A loop methionine sits at the heart of this site on Migration and invasion enhancer 1 from Pancrustacea, and the starting nanobody surrounds it with hydrophobic side chains. All structures and binding effects here are computed, and none has been measured.

Target sequence: MTKVDVEYCGVCNYKRKCQELAQTVKSLCPDIDVHCHQGRRGSFEVTINDTLVHSKLQSMAFPDFQDVAQTVKDVDDGKKSPTSVSQQPITDCNLM

Starting nanobody: QVQLVESGGGSVQAGGSLRLSCAASGVTSSILFMGWFRQAPGKQREFVAAILVSDGRPYYADSVKGRFTITRDNAKNTMYLQMDSLKPEDTAVYYCNAEDDDDDDYYENYWGQGTQVTVSS

The predicted pose of the binder on its target:
Amino acid sequence: MTKVDVEYCGVCNYKRKCQELAQTVKSLCPDIDVHCHQGRRGSFEVTINDTLVHSKLQSMAFPDFQDVAQTVKDVDDGKKSPTSVSQQPITDCNLM
Amino acid sequence: QVQLVESGGGSVQAGGSLRLSCAASGVTSSILFMGWFRQAPGKQREFVAAILVSDGRPYYADSVKGRFTITRDNAKNTMYLQMDSLKPEDTAVYYCNAEDDDDDDYYENYWGQGTQVTVSS
Repeated sequence: MTKVDVEYCGVCNYKRKCQELAQTVKSLCPDIDVHCHQGRRGSFEVTINDTLVHSKLQSMAFPDFQDVAQTVKDVDDGKKSPTSVSQQPITDCNLM
Repeated sequence: QVQLVESGGGSVQAGGSLRLSCAASGVTSSILFMGWFRQAPGKQREFVAAILVSDGRPYYADSVKGRFTITRDNAKNTMYLQMDSLKPEDTAVYYCNAEDDDDDDYYENYWGQGTQVTVSS
């Protein structure tokens, strides 16, 4: 069973981002739950089968949620091992 | 509203040093990170260094670890980036940044105008 875990900053409103990631993963992989856990300040650290595929503390960016979901699907289908995912672009656009 | 103003950019030969400054106003307790990003022509903006505001812990991109040092003078509301052992690949516009965590969007980021750093071989 493919395991997806996220360590997130609980005091930083990152819980909503983890819930959004979980919904994105479920849309492609209905039987896969994302386990969101409070952890270090500033964190948003995604692991698939205990392999770190994204770190906000290292990149200062959130992961591309669709790429996470596709990576989870490919791993669950046995097509590949967990690998680093794309990050969201760092732009000067306002986020709404 | 956070306002950020960079200074200290310029031209230097490879192996040289520069120090960037970022004067900040309007910083509140909701600001999570303050730091620096850079963008070279034709490339995406990339992370350089940041301080976690709550405890002062620094974080660095792998490409600058050991060469760049980020510090913050809380009394002056000024953040500094000391850049040593500069390489031509460090040439970019450097932007001061603050990440706000008081909203539920992906980023709530404030940016300065940018300061050019040019490193010649």

Numbering runs sequentially along each chain, with no antibody scheme. That methionine is target M60, enclosed by binder F33, F37, F47, A50 and Y59. Nearby, CDR1 and CDR3 meet target C12 and Y14, CDR2 meets target R41, and the framework reaches target I90. Every mutation is made in the binder and compared with the parent, the best design so far.

## Round 1: position 33

Changing F to V at position 33, in CDR1, is predicted to destabilize the complex severely. The parent's ring lies against target G42 and M60, whereas the variant has no reliable pose. Valine is probably too short to cover that surface, and F33 stays.

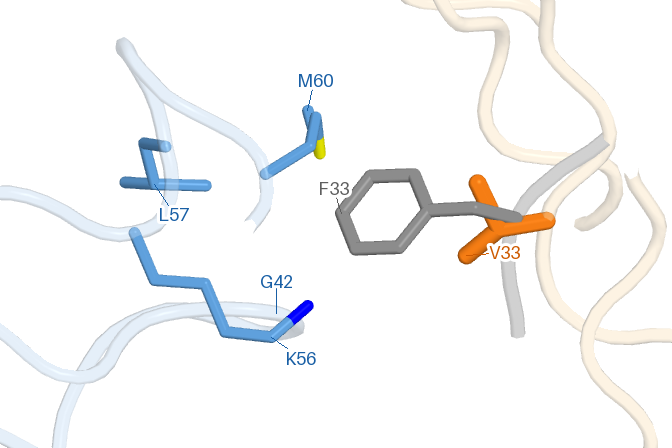
F to V at position 33 on the parent's pose, with the old side chain gray, the new one orange, and target G42, K56, L57 and M60 blue. Each close-up shows one of several predicted models, with close polar atoms joined by dashes; some don't hold up in repeat predictions, and the text doesn't count them.

## Round 2: position 106

With Y to H at position 106, in CDR3, predicted binding is essentially unchanged. Tyrosine rests on target L95, while histidine only grazes target N94, and binder W111 loses its hydrogen bond to the target T91 backbone. Neither lost contact seems essential. The parent is kept.

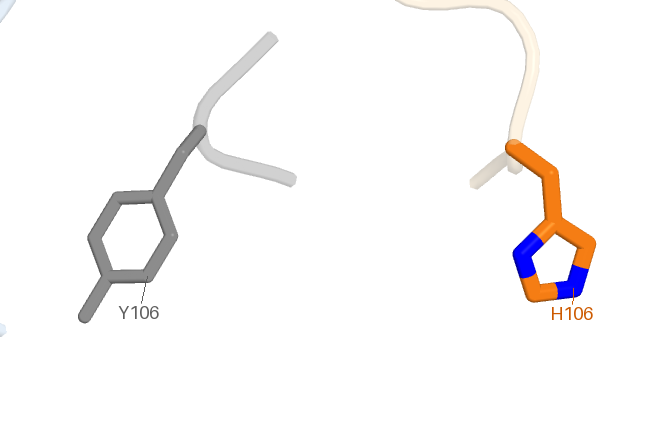
Y to H at position 106, with the old binder laid onto the new pose and no target residue near enough to draw.

## Round 3: position 32

After L to I at position 32, in CDR1, the modelled interface improves. Leucine touches target C12, Y14 and G42, but isoleucine here touches only C12, and binder F47 slips off target Q58. In exchange, binder D102 gains a backbone-to-backbone hydrogen bond with target C12 and settles against Y14. Isoleucine's different branching may let CDR3 approach more closely. This becomes the parent.

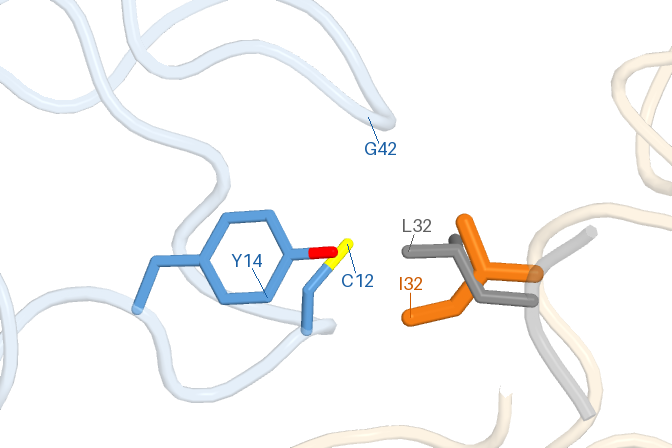
L to I at position 32, with target C12, Y14 and G42.

## Round 4: position 101

The mutation D to T at position 101, in CDR3, is predicted to stabilize the complex. Both side chains sit against target C12, and binder D102 now adds a backbone hydrogen bond to target N13. Threonine plausibly suits a cysteine neighbour better because it offers a methyl group and removes a charge from a very acidic loop. T101 is carried forward.

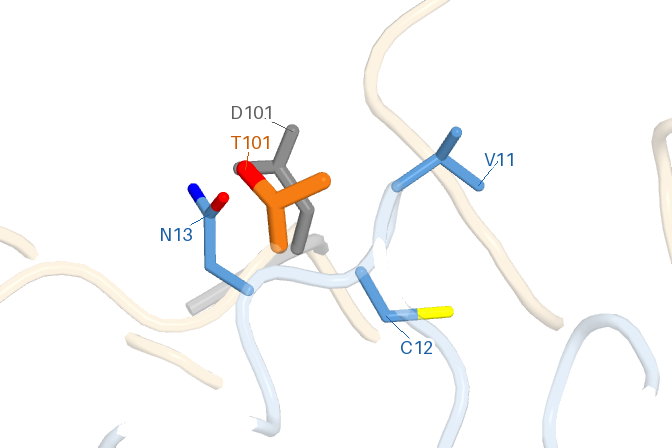
D to T at position 101, with target V11, C12 and N13.

## Round 5: positions 54 and 57

Combining S to F at position 54 with R to T at position 57, both in CDR2, improves predicted binding. Phenylalanine takes over serine's contact with target R41, and an aromatic face is a natural partner for arginine's flat, charged end. Binder position 57 has no lasting target contact before or after. The credit cannot be divided, and both mutations enter the parent.

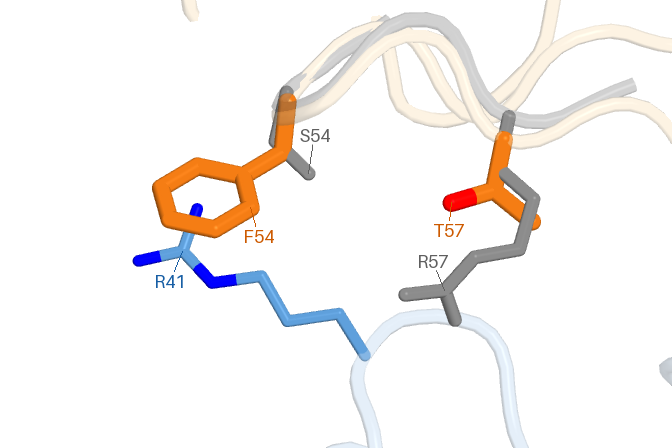
S to F at position 54 and R to T at position 57, with target R41.

## Round 6: position 32

With I to T at position 32, the modelled interface deteriorates sharply. In the current parent, isoleucine reaches target Y14 as well as C12, but threonine keeps only C12 and the pose shifts. Binder T101 leaves target C12, D102 loses its backbone bond to it, and R45 loses its salt bridge to target D92. New polar contacts from binder D55 and Y59 to target R41 do not compensate. A hydrophobic side chain here appears to hold the arrangement in place, and I32 stays.

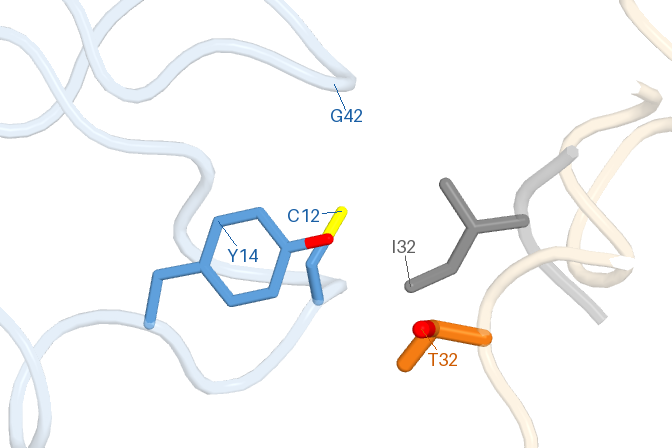
I to T at position 32, with target C12, Y14 and G42.

## Round 7: position 54

Changing F to Y at position 54 leaves predicted binding about the same. Either ring lies against target R41, so the hydroxyl seems to add little. Elsewhere, binder Y106 gains contact with target L95 and I32 loses target Y14. The parent keeps F54.

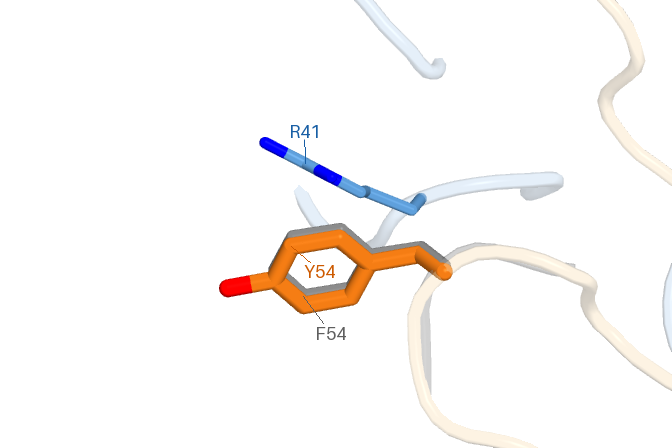
F to Y at position 54, with target R41.

## Round 8: position 99

For E to D at position 99, in CDR3, predicted binding is greatly reduced. Glutamate hydrogen-bonds to target Y14 and forms a salt bridge with target K56, while the variant cannot be placed confidently. The charge is the same, so the likely problem is reach, as aspartate is a methylene shorter. E99 stays.

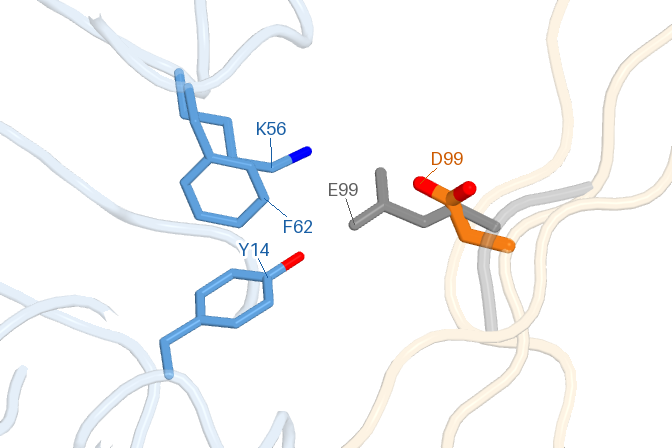
E to D at position 99 on the parent's pose, with target Y14, K56 and F62.

## Round 9: positions 54 and 107

Pairing F to P at position 54 with Y to L at position 107, in CDR3, is predicted to destabilize the complex strongly. Proline still touches target R41, but it has no aromatic face and constrains the backbone. Leucine meets target F62, where tyrosine only brushed target N94, and binder I32 loses target Y14. This round alone cannot separate the mutations, and neither is kept.

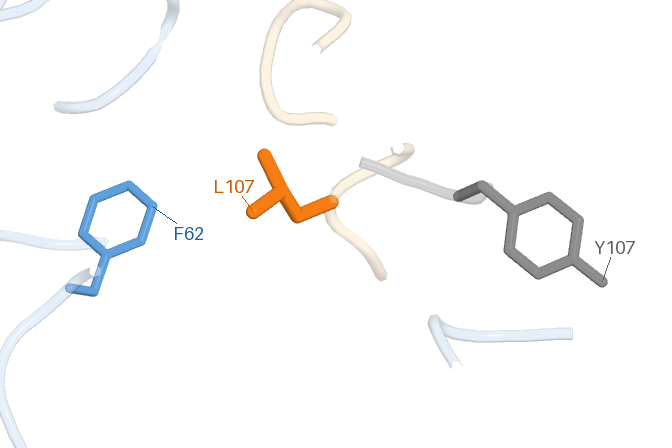
Y to L at position 107, with the old binder laid onto the new pose and target F62 drawn.

## Round 10: position 107

On its own, Y to L at position 107 makes no real difference to predicted binding. Leucine rests on target N94, which tyrosine hardly reaches. This points to the proline as the main problem in round 9. The parent stands.

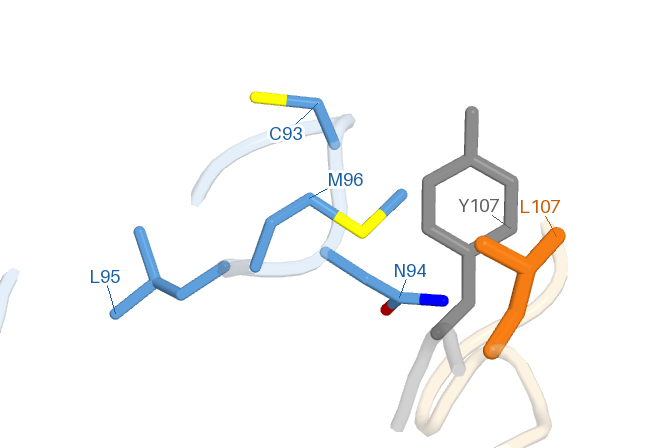
Y to L at position 107, with target C93, N94, L95 and M96.

## Round 11: position 59

After Y to W at position 59, in CDR2, the modelled interface deteriorates badly. Tyrosine lies across target L57 and M60, but tryptophan yields no dependable pose. Its larger ring system may not fit there, and Y59 stays.

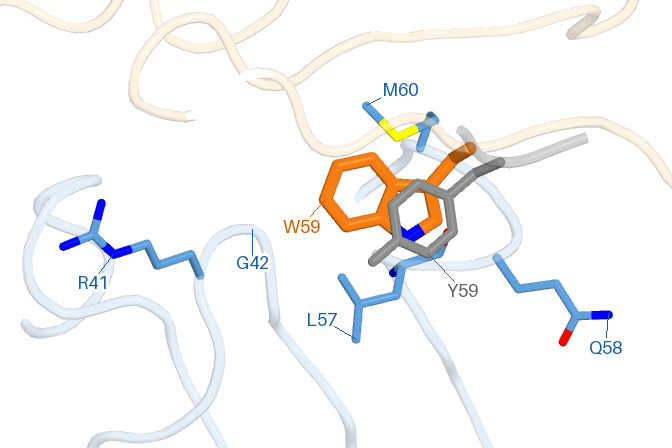
Y to W at position 59, with target R41, G42, L57, Q58 and M60.

## Round 12: position 54

With F to D at position 54, predicted binding is reduced. Aspartate keeps the contact with target R41 and even forms a salt bridge to it, while binder I32 loses target Y14. That loss is tolerated in round 7, so the missing ring is the likelier cause. A charge pair must pay for displacing water and need not beat aromatic packing. F54 is retained.

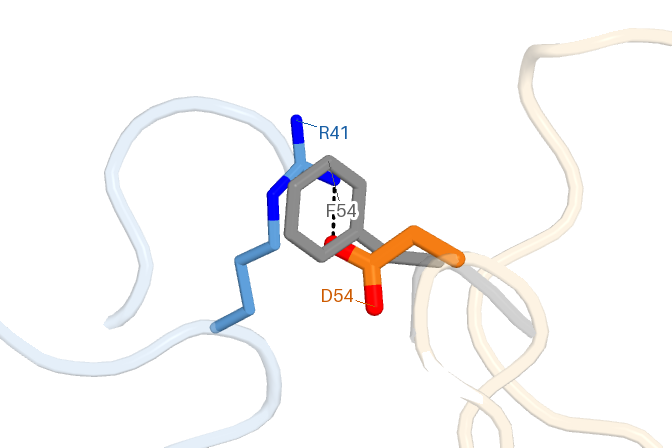
F to D at position 54, with target R41.

## Round 13: position 50

The mutation A to M at position 50, in CDR2, is predicted to destabilize the complex heavily. Alanine's methyl sits directly against target M60, and the variant has no trustworthy pose. A longer side chain probably fills space that M60 needs. A50 stays.

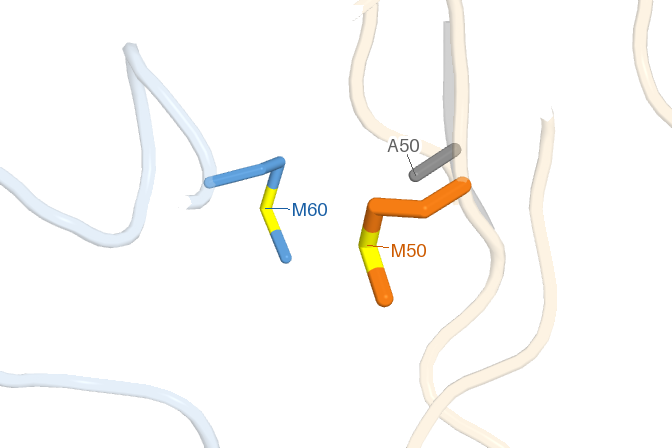
A to M at position 50, with target M60.

## Round 14: positions 50 and 59

When A to G at position 50 accompanies Y to I at position 59, predicted binding is much reduced. The parent's residues both touch target M60, with tyrosine also covering target L57, and the variant finds no convincing pose. Losing the methyl, the ring or both could leave M60 poorly enclosed. Neither mutation is kept.

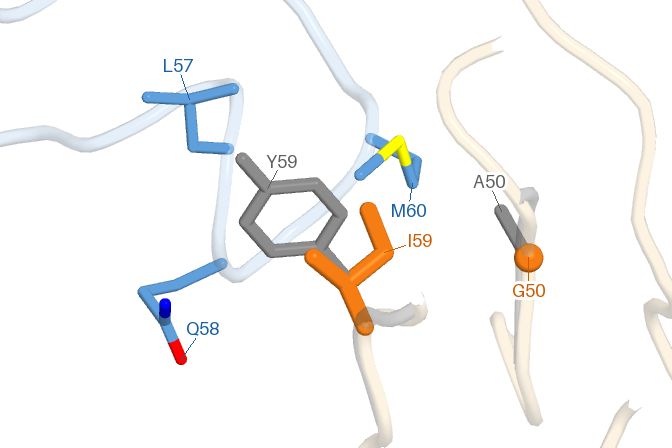
A to G at position 50 and Y to I at position 59 on the parent's pose, with target L57, Q58 and M60.

## Round 15: position 32

Changing I to Y at position 32 makes the modelled interface deteriorate severely. Isoleucine fits against target C12 and Y14, whereas tyrosine gives no reliable placement. Together with round 6, this suggests a space suited to a medium-sized aliphatic group. I32 remains.

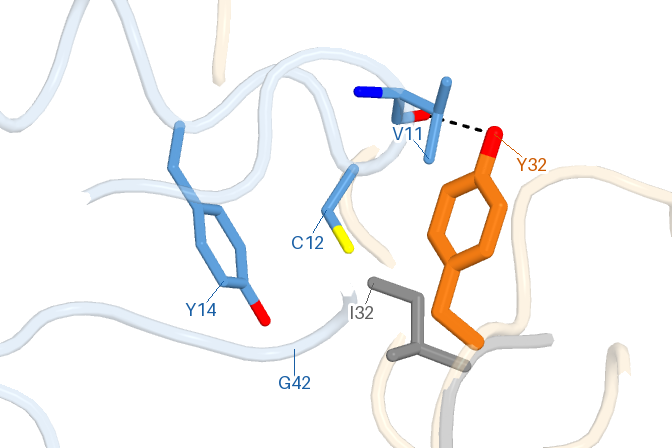
I to Y at position 32, with target V11, C12, Y14 and G42.

## Round 16: position 59

For Y to F at position 59, predicted binding is reduced. The ring still covers target L57 and M60, and binder Y106 gains target L95. The hydroxyl seems to help, though the contacts do not show how. The parent keeps Y59.

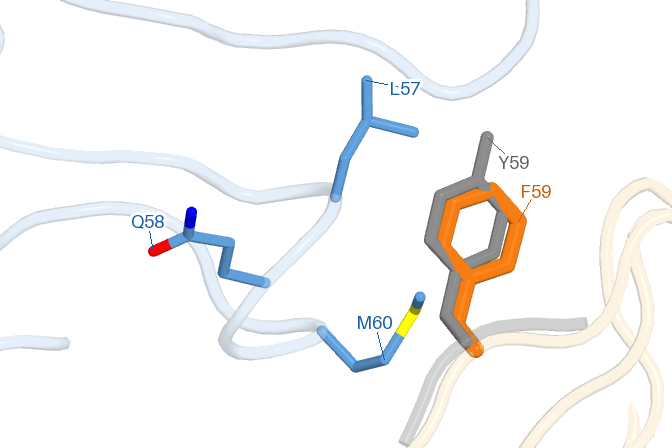
Y to F at position 59, with target L57, Q58 and M60.

## Round 17: positions 50 and 101

Together, A to L at position 50 and T to S at position 101 are predicted to destabilize the complex greatly. In the parent these residues touch target M60 and C12 respectively, but the variant's pose is too uncertain to read. Crowding by leucine would fit round 13, although losing threonine's methyl may also contribute. Neither is carried forward.

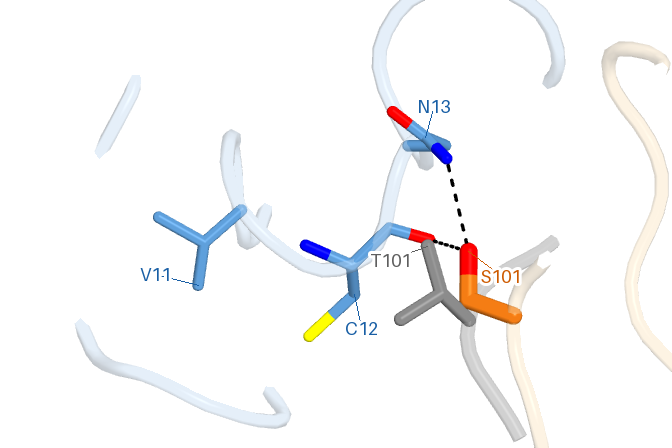
T to S at position 101, with target V11, C12 and N13.

## The resulting design

The best design comes from round 5 and carries L to I at position 32, S to F at position 54, R to T at position 57 and D to T at position 101. Its predicted binding is greatly improved over the start, with moderate confidence in the modelled interface.

Final sequence: QVQLVESGGGSVQAGGSLRLSCAASGVTSSIIFMGWFRQAPGKQREFVAAILVFDGTPYYADSVKGRFTITRDNAKNTMYLQMDSLKPEDTAVYYCNAEDTDDDDYYENYWGQGTQVTVSS

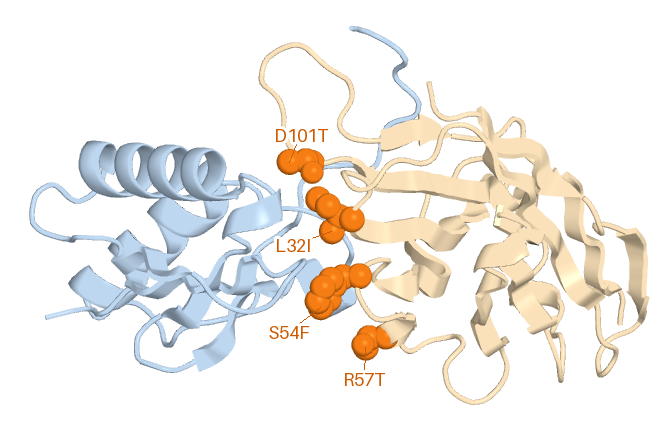
The whole final complex, with the target pale blue, the binder pale orange and side chains that differ from the start as orange spheres.

## What this target wants

The predictions favor a close-fitting enclosure for target M60, with binder F33, a small A50 and tyrosine specifically at 59. Around target C12 and Y14, they favor isoleucine at binder 32 and threonine over aspartate at 101, with the D102 backbone bonded to the target. Binder 99 does best with glutamate's reach to target Y14 and K56, and binder 54 with an aromatic ring against target R41.

Binder F37, F47, L52 and W111 add packing, and R45 and E108 form salt bridges with target D92 and K17, though none of these is varied. Binder positions 106 and 107 tolerate the substitutions tried.

The models argue against extra bulk at binder 50 or 59, shorter side chains at 33 or 99, a small polar or large aromatic residue at 32, and aspartate or probably proline at 54.